# Pairing a minibinder with an exposed strand of a META domain protein

An exposed β-strand poses a problem of desolvation: its backbone and polar side chains are already satisfied by water, so a binder must replace what it displaces while also covering nearby nonpolar surface. Here the strand belongs to a META domain-containing protein from Paracoccus, and the binder has 77 residues. All structures and binding changes come from a computational model that assesses predicted interfaces; none is measured.

Target sequence: MLRYRNTIITLAALSLMSACAANGTGSAGKPPVGNYLVVSIDGNSAPSGTTMQIGEDHRVSGKGPCNMYGGQITETNGALTIIGVSQTRMACLEPARAAGDARFATALQSVTSYRSLSDKGGIALIDTEGKERLRLQPGQE

Starting binder: MEEFEYEDFVVRREIVDGKLVLRLRFKSREEALEFFNNVFDPEAQKFLKELVGDAPSADVFILDEKGRLVAEVEYFN

Predicted starting complex, target first:
Amino acid sequence: MLRYRNTIITLAALSLMSACAANGTGSAGKPPVGNYLVVSIDGNSAPSGTTMQIGEDHRVSGKGPCNMYGGQITETNGALTIIGVSQTRMACLEPARAAGDARFATALQSVTSYRSLSDKGGIALIDTEGKERLRLQPGQE
Amino acid sequence: MEEFEYEDFVVRREIVDGKLVLRLRFKSREEALEFFNNVFDPEAQKFLKELVGDAPSADVFILDEKGRLVAEVEYFN
């Protein structure tokens, strides 16, 4: 077991710097890390249980309308891209959820930017034409 | 049709009706399920991207040792 040094005091000083960074909002270009509910796909209510986890490595994953999915957020020429979008192909009990999976995959592949929404930590994911493709809210709230 | 042999499975890569198809046949059903259960992990996704290359998308069929379908994944490049 390694002996701890007074690194904790240095971390407290970094916390003060973090407080200043908190006034600046999240980083430009990439959406904040967190667990989200997907509440809208292309302006229509997403089926219940549609989620998106955004990890510190900028991977996205979760449950789509029916199937599981994954992808990687990258930044190219100042724009976001979600690359490597993949989905499982399990049979869906509800046809609307199967149609939703197709829309969701298309929406993910179209995203080029995000915008913070003014309420409750919501996020919109937006395409090159300025269209909101996905709307997210923080999960478990 | 291209075929690539790996330590734990064989990959067949072919174009079917204009779409890339990858058939991953594992040496056991347990290994096929393990690959599927971890398919969204970074290492698995990196491997799929290498197999897909420049194709716009691929259908990935995960097969057991008898060639029976265990799971299917669609990959969009």
């Amino acid at each position: 077991m390694l002996r701890y040094r007074n690194t904790i005091i240095t971390l407290a000083a970094l916390s003060l710097m973090s407080a200043c960074a908190a006034n600046g909002t999240g980083s430009a270009g990439k959406p904040p890390v967190g667990n989200y509910l997907v509440v809208s796909i292309d302006g229509n209510s997403a089926p219940s249980g549609t989620t998106m986890q955004i990890g510190e490595d900028h991977r996205v994953s979760g449950k789509g309308p029916c199937n599981m999915y994954g992808g990687q957020i990258t930044e190219t020429n100042g724009a976001l891209t979600i690359i490597g979008v993949s989905q499982t192909r399990m049979a869906c009990l509800e046809p609307a959820r199967a149609a939703g999976d197709a829309r969701f995959a298309t929406a993910l592949q179209s995203v080029t930017s995000y915008r913070s929404l003014s309420d409750k930590g919501g996020i919109a994911l937006i395409d090159t034409e300025g269209k909101e493709r996905l709307r997210l809210q923080p999960g478990q709230e | 049709m291209e075929e690539f042999e790996y330590e734990d499975f064989v990959v067949r890569r072919e174009i079917v009706d204009g779409k890339l198809v990858l058939r991953l046949r594992f040496k056991s059903r347990e290994e096929a399920l393990e690959f599927f259960n971890n398919v969204f992990d970074p290492e698995a996704q990196k491997f799929l991207k290498e197999l897909v290359g420049d194709a716009p998308s691929a259908d990935v069929f995960i097969l057991d040792e008898k060639g029976r379908l265990v799971a299917e994944v669609e990959y969009f490049n």

The binder's fifth strand pairs with the target's backbone at Val85, Gln87 and Arg89. Its Asp59, Glu72 and Glu74 form salt bridges with that arginine, while its Phe40 covers the target's Met68, Tyr69, Gly70, Ser86 and Thr88. Each mutant is made from, and compared with, the current lead, initially this design. Mutations always refer to the binder.

## 1. N37E/F76H

Asn37, in helix 1, has no lasting target contact. Phe76, in strand 5, pairs its backbone with the target's Val85 and rests against Val85 and Gln109. Following N37E/F76H, the target is predicted to be bound less well, and the pair is dropped.

The binder repositions, with Glu37 still unengaged. His76 adds a backbone bond to Gly84 but loses the packing against Val85, a possible cost.

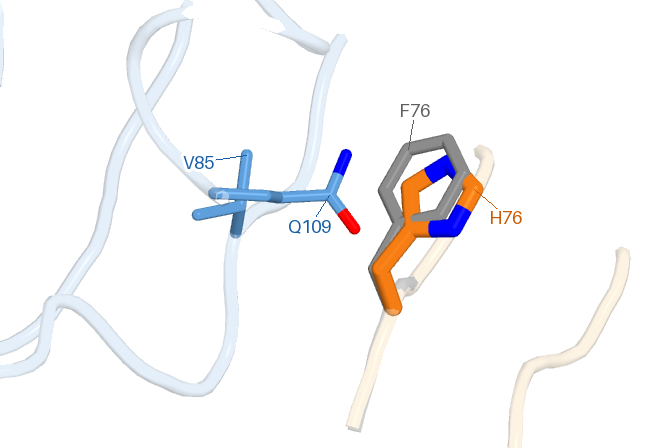
F76H near target Val85 and Gln109, with the old binder overlaid on the new pose (old side chain gray, new orange, target residues blue). Dashes in these pictures mark polar contacts in a single prediction; the discussion ignores those that don't recur across predictions.

## 2. V10T/N37E

Neither Val10, in strand 2, nor Asn37 touches the target consistently. In summary, V10T/N37E is a neutral change in predicted binding, and the lead stands.

Although the binder moves, neither replacement finds a partner, so the added polarity probably just faces solvent or the binder itself.

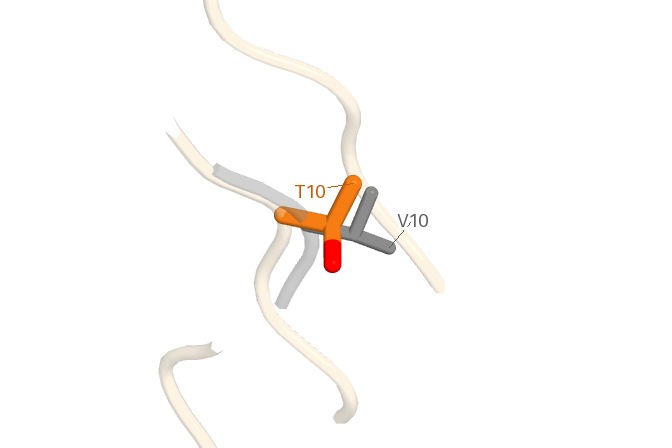
V10T, with no target residue near enough to draw.

## 3. V16I/F76H

Val16 lies in strand 2, off the interface; Phe76 meets the target's Val85 and Gln109. Computed binding after V16I/F76H is reduced, and neither mutation is kept.

Ile16 remains unengaged. In an altered pose, His76 preserves both contacts and adds the Gly84 backbone bond. Lost Val85 packing therefore cannot explain both histidine mutants, and the contacts offer no clear alternative.

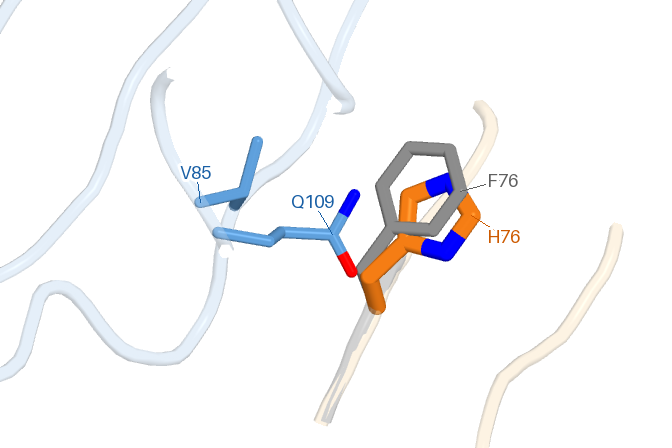
F76H overlaid beside target Val85 and Gln109.

## 4. Q45M/F76H

Gln45, in helix 2, hydrogen-bonds to the target's Ser86, and Phe76 pairs with its Val85. The Q45M/F76H variant's predicted engagement intensifies, making it the current lead.

The interface rearranges. Met45 lies against the target's Arg59, while His76 rests on Gly84 and Val85 and makes a backbone hydrogen bond to Ser86. The binder's Phe36 gains Met68 and Met90, although its Phe40, Pro42 and Tyr75 lose Thr88, Arg59 and Gly84, respectively. Methionine suits arginine's aliphatic stem, and Ser86 still has a partner, so the mutations may be complementary; neither is tested alone.

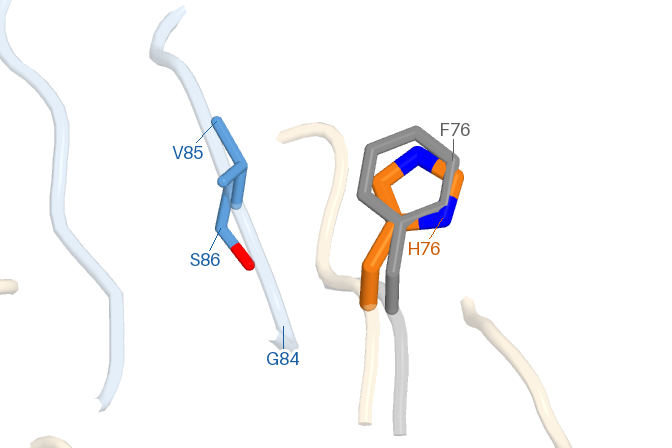
F76H overlaid beside target Gly84, Val85 and Ser86.

## 5. E72Q/V73S

Glu72, in strand 5, holds the target's Arg89 by backbone pairing, packing and a salt bridge. Neighboring Val73 grazes Gln87 and Thr88. Following E72Q/V73S, the target is expected to be bound far less well, and the lead stands.

No reliable binding arrangement emerges. Glutamine removes a charge and serine favors strands less than valine does; either could contribute.

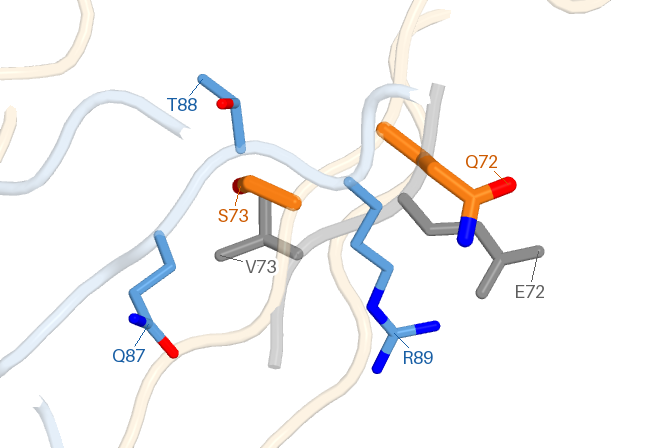
E72Q/V73S with target Gln87, Thr88 and Arg89.

## 6. E43D/E72P

Glu43, in helix 2, touches the target's Ile8, and Glu72 grips its Arg89. E43D/E72P amounts to a large predicted setback and is discarded.

The binder cannot be placed with confidence. Proline lacks both the charge and the backbone NH useful for strand pairing, though Asp43 may share responsibility.

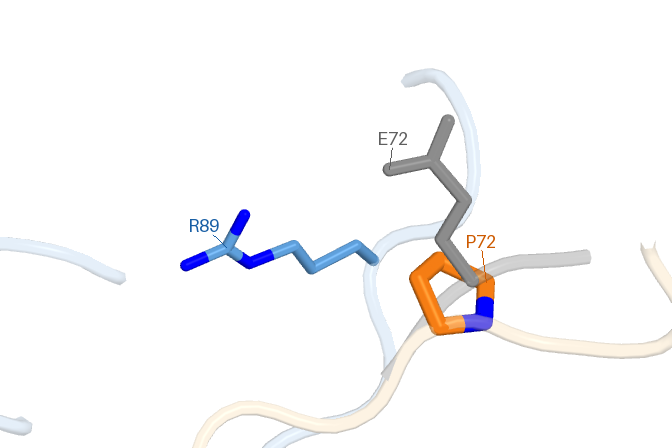
E72P with target Arg89.

## 7. E34Q/E74L

Glu34, in helix 1, contacts the target's Leu2. Glu74, in strand 5, pairs with Gln87 and lies along Arg89, forming a salt bridge. Modelled binding after E34Q/E74L is sharply reduced, so the lead is unchanged.

The complex has no dependable geometry. Losing a carboxylate beside Arg89 is a plausible cause, but this pair cannot separate the two effects.

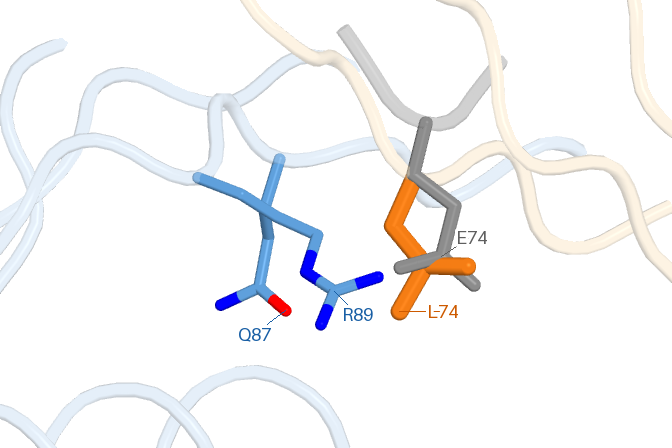
E74L with target Gln87 and Arg89.

## 8. F35D

Phe35, in helix 1, only brushes the target's Tyr4. The F35D variant's predicted engagement fades, and phenylalanine stays.

Asp35 makes no persistent contact. So small a loss hardly explains the result; replacing an aromatic ring with a charged, poor helix former may instead unsettle the binder's fold.

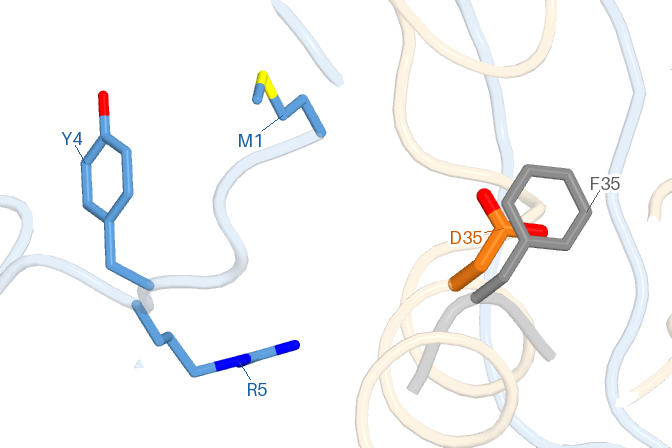
F35D with target Met1, Tyr4 and Arg5.

## 9. P42A

Pro42, in helix 2, now only skims the target's Asp57 and Arg59. Following P42A, the target is predicted to be bound better, and this mutant becomes the current lead.

Ala42 makes the same light contacts, but the binder's Phe40 regains Thr88 while Met45 leaves Arg59. Removing proline's ring may let the preceding loop seat Phe40 more fully.

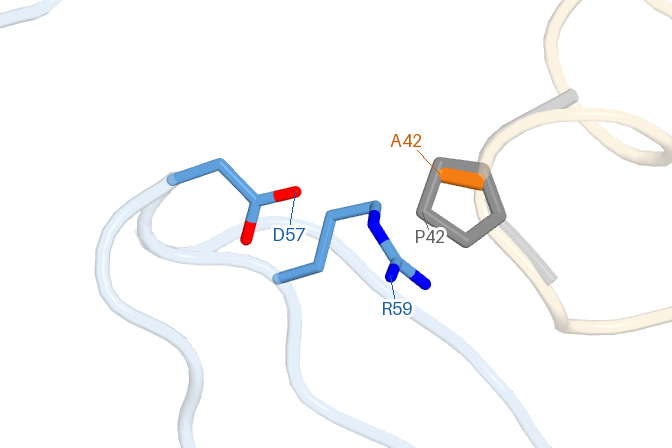
P42A overlaid beside target Asp57 and Arg59.

## 10. E7D

Glu7, in a loop, grazes the target's Asn6. In predicted binding, E7D comes out neutral and is not adopted.

Asp7 brushes Arg3 instead. Trading one marginal contact for another, with the charge preserved, apparently matters little.

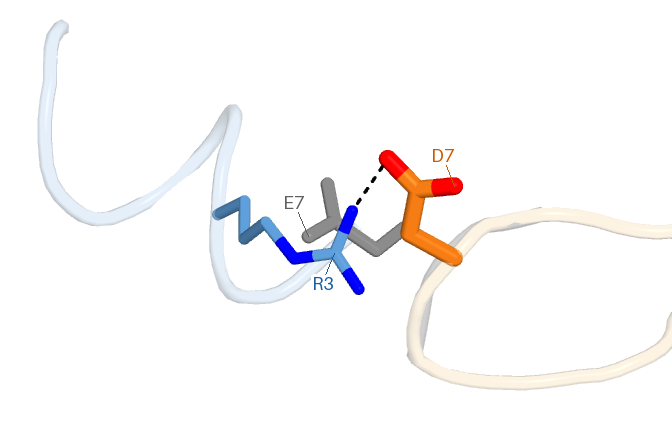
E7D overlaid beside target Arg3.

## 11. E5H/E72D

Glu5, in strand 1, has no regular target partner, whereas Glu72 bridges to the target's Arg89. Computed binding after E5H/E72D falls steeply, and the lead is retained.

No credible pose is found. Aspartate keeps the charge but is one methylene shorter and a poorer strand former, suggesting that charge alone is insufficient. An effect of His5 cannot be excluded.

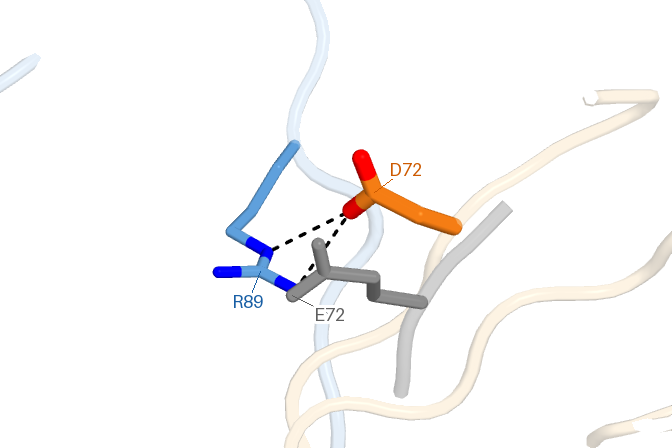
E72D with target Arg89.

## 12. E74L

Glu74, partner to the target's Gln87 and Arg89, now changes alone. The E74L variant's expected engagement fades drastically, so glutamate stays.

Again the binder finds no trustworthy placement, showing that this mutation suffices without E34Q. Leucine could cover arginine's stem but cannot pair with its guanidinium, which probably accounts for the loss.

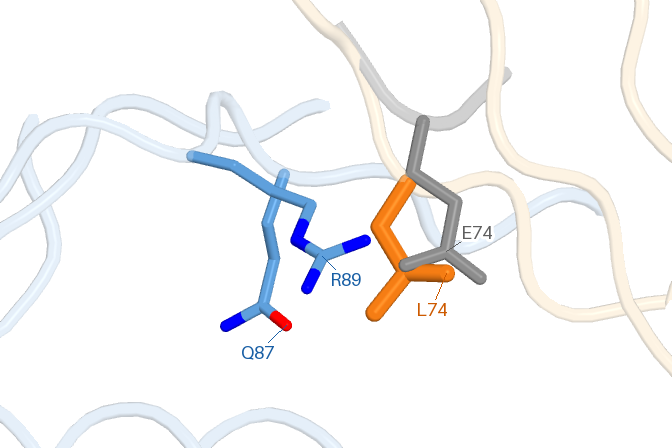
E74L with target Gln87 and Arg89.

## 13. E7L/D8L

Glu7 lightly touches the target's Asn6, and neighboring Asp8 its Arg3 and Tyr4. Following E7L/D8L, predicted binding is about as good as the current lead's, which remains in place.

The binder settles differently, with Leu7 against the target's Met1 and Leu8 free. Neither charge nor hydrophobic contact seems to count for much in this loop.

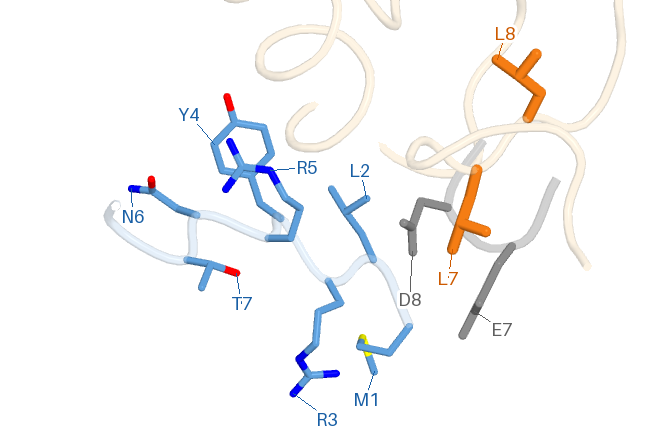
E7L/D8L with target residues Met1 through Thr7.

## 14. E31L/E74M

Glu31, in helix 1, grazes the target's Leu2; Glu74 engages its Gln87 and Arg89. The predicted result for E31L/E74M is a severe setback, and both mutations are left behind.

Leu31 meets Leu2 more fully, and Met74 keeps the backbone pairing and Arg89 packing, but not the salt bridge. As the binder moves, its Phe36 leaves Met68 and Met90; its Tyr75 reaches Gly84, and His76 trades packing there for backbone bonds to Gly84 and Val85. Together with E74L, this suggests that position 74 needs its charge, although Leu31 may contribute.

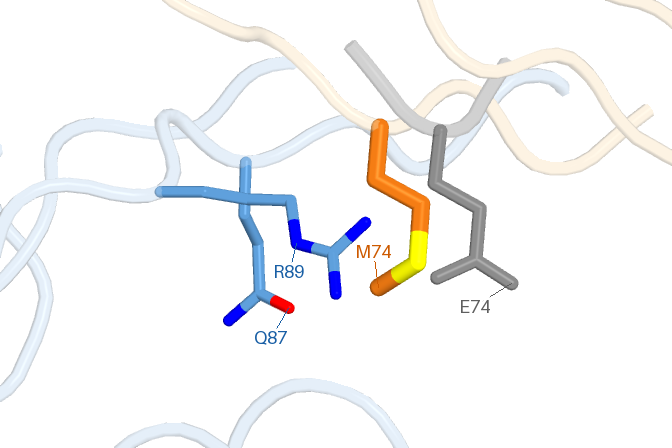
E74M with target Gln87 and Arg89.

## 15. E72L

Glu72, with its backbone, packing and ionic contacts to the target's Arg89, is mutated alone. Modelled binding after E72L is reduced, and the lead holds.

Leu72 preserves the pairing and packing in a displaced pose. Its salt bridge is gone, as is that of the binder's Asp59, while the binder's Lys19 escapes the arginine's like charge. The decline is milder than in the paired glutamine, proline and aspartate mutants, so glutamate probably supplies fit as well as charge.

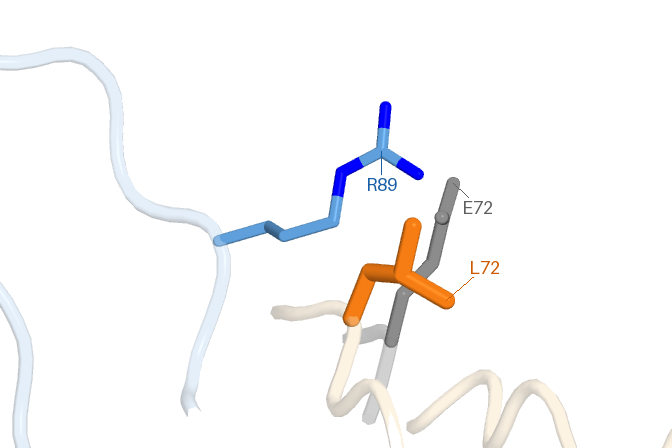
E72L with target Arg89.

## 16. E31D/F36L

In helix 1, Glu31 brushes the target's Leu2, and Phe36 lies against its Met68, Thr88 and Met90. The E31D/F36L variant's predicted engagement intensifies, and it takes the lead.

Asp31 has no lasting contact, and Leu36 only skims Met68 and Thr88. Sparser contacts do not explain a gain. A smaller residue might ease seating of nearby Phe40, but neither mutation is isolated.

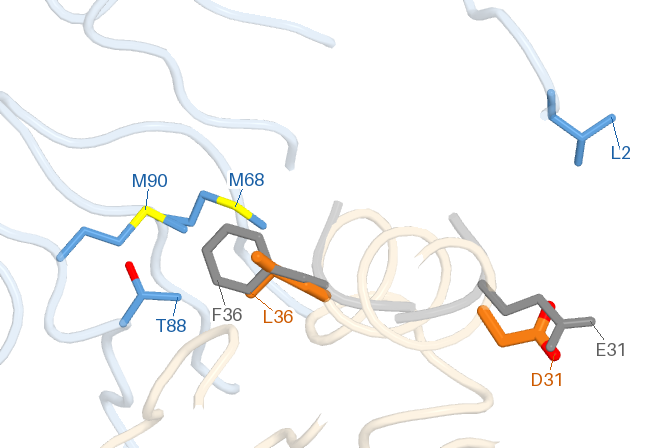
F36L/E31D with target Leu2, Met68, Thr88 and Met90.

## The resulting design

The best design carries E31D/F36L/P42A/Q45M/F76H. It is predicted to bind far better than the start, with a confidently modelled interface.

Final binder: MEEFEYEDFVVRREIVDGKLVLRLRFKSREDALEFLNNVFDAEAMKFLKELVGDAPSADVFILDEKGRLVAEVEYHN

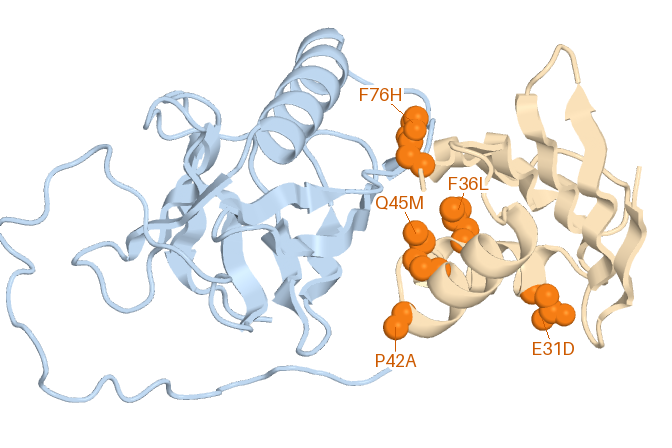
The final complex, with the target pale blue, the binder pale orange and the changed side chains as orange spheres.

## What the target asks of a binder

The predictions favor a binder strand that pairs with the target's Gln87 and Arg89 and presents glutamates at positions 72 and 74, with Asp59 completing the acidic cluster around Arg89. Every mutant that replaces either glutamate fares worse, with position 74 the less tolerant of leucine.

Beside this anchor, the modelled interface rests on the binder's aromatic Phe40, never varied, which covers Met68 to Gly70 and Ser86 to Thr88 and makes a backbone hydrogen bond to the target's Arg59. Alanine is preferred to proline at position 42, against that same arginine. His76, meeting Gly84 to Ser86, is favored only together with Met45, and Leu36 is supported only as a pair with Asp31.

The predictions argue against aspartate at position 35 and against neutralizing, shortening or kinking the acidic strand residues. They offer no reward for adding hydrophobic bulk at positions 7 and 8.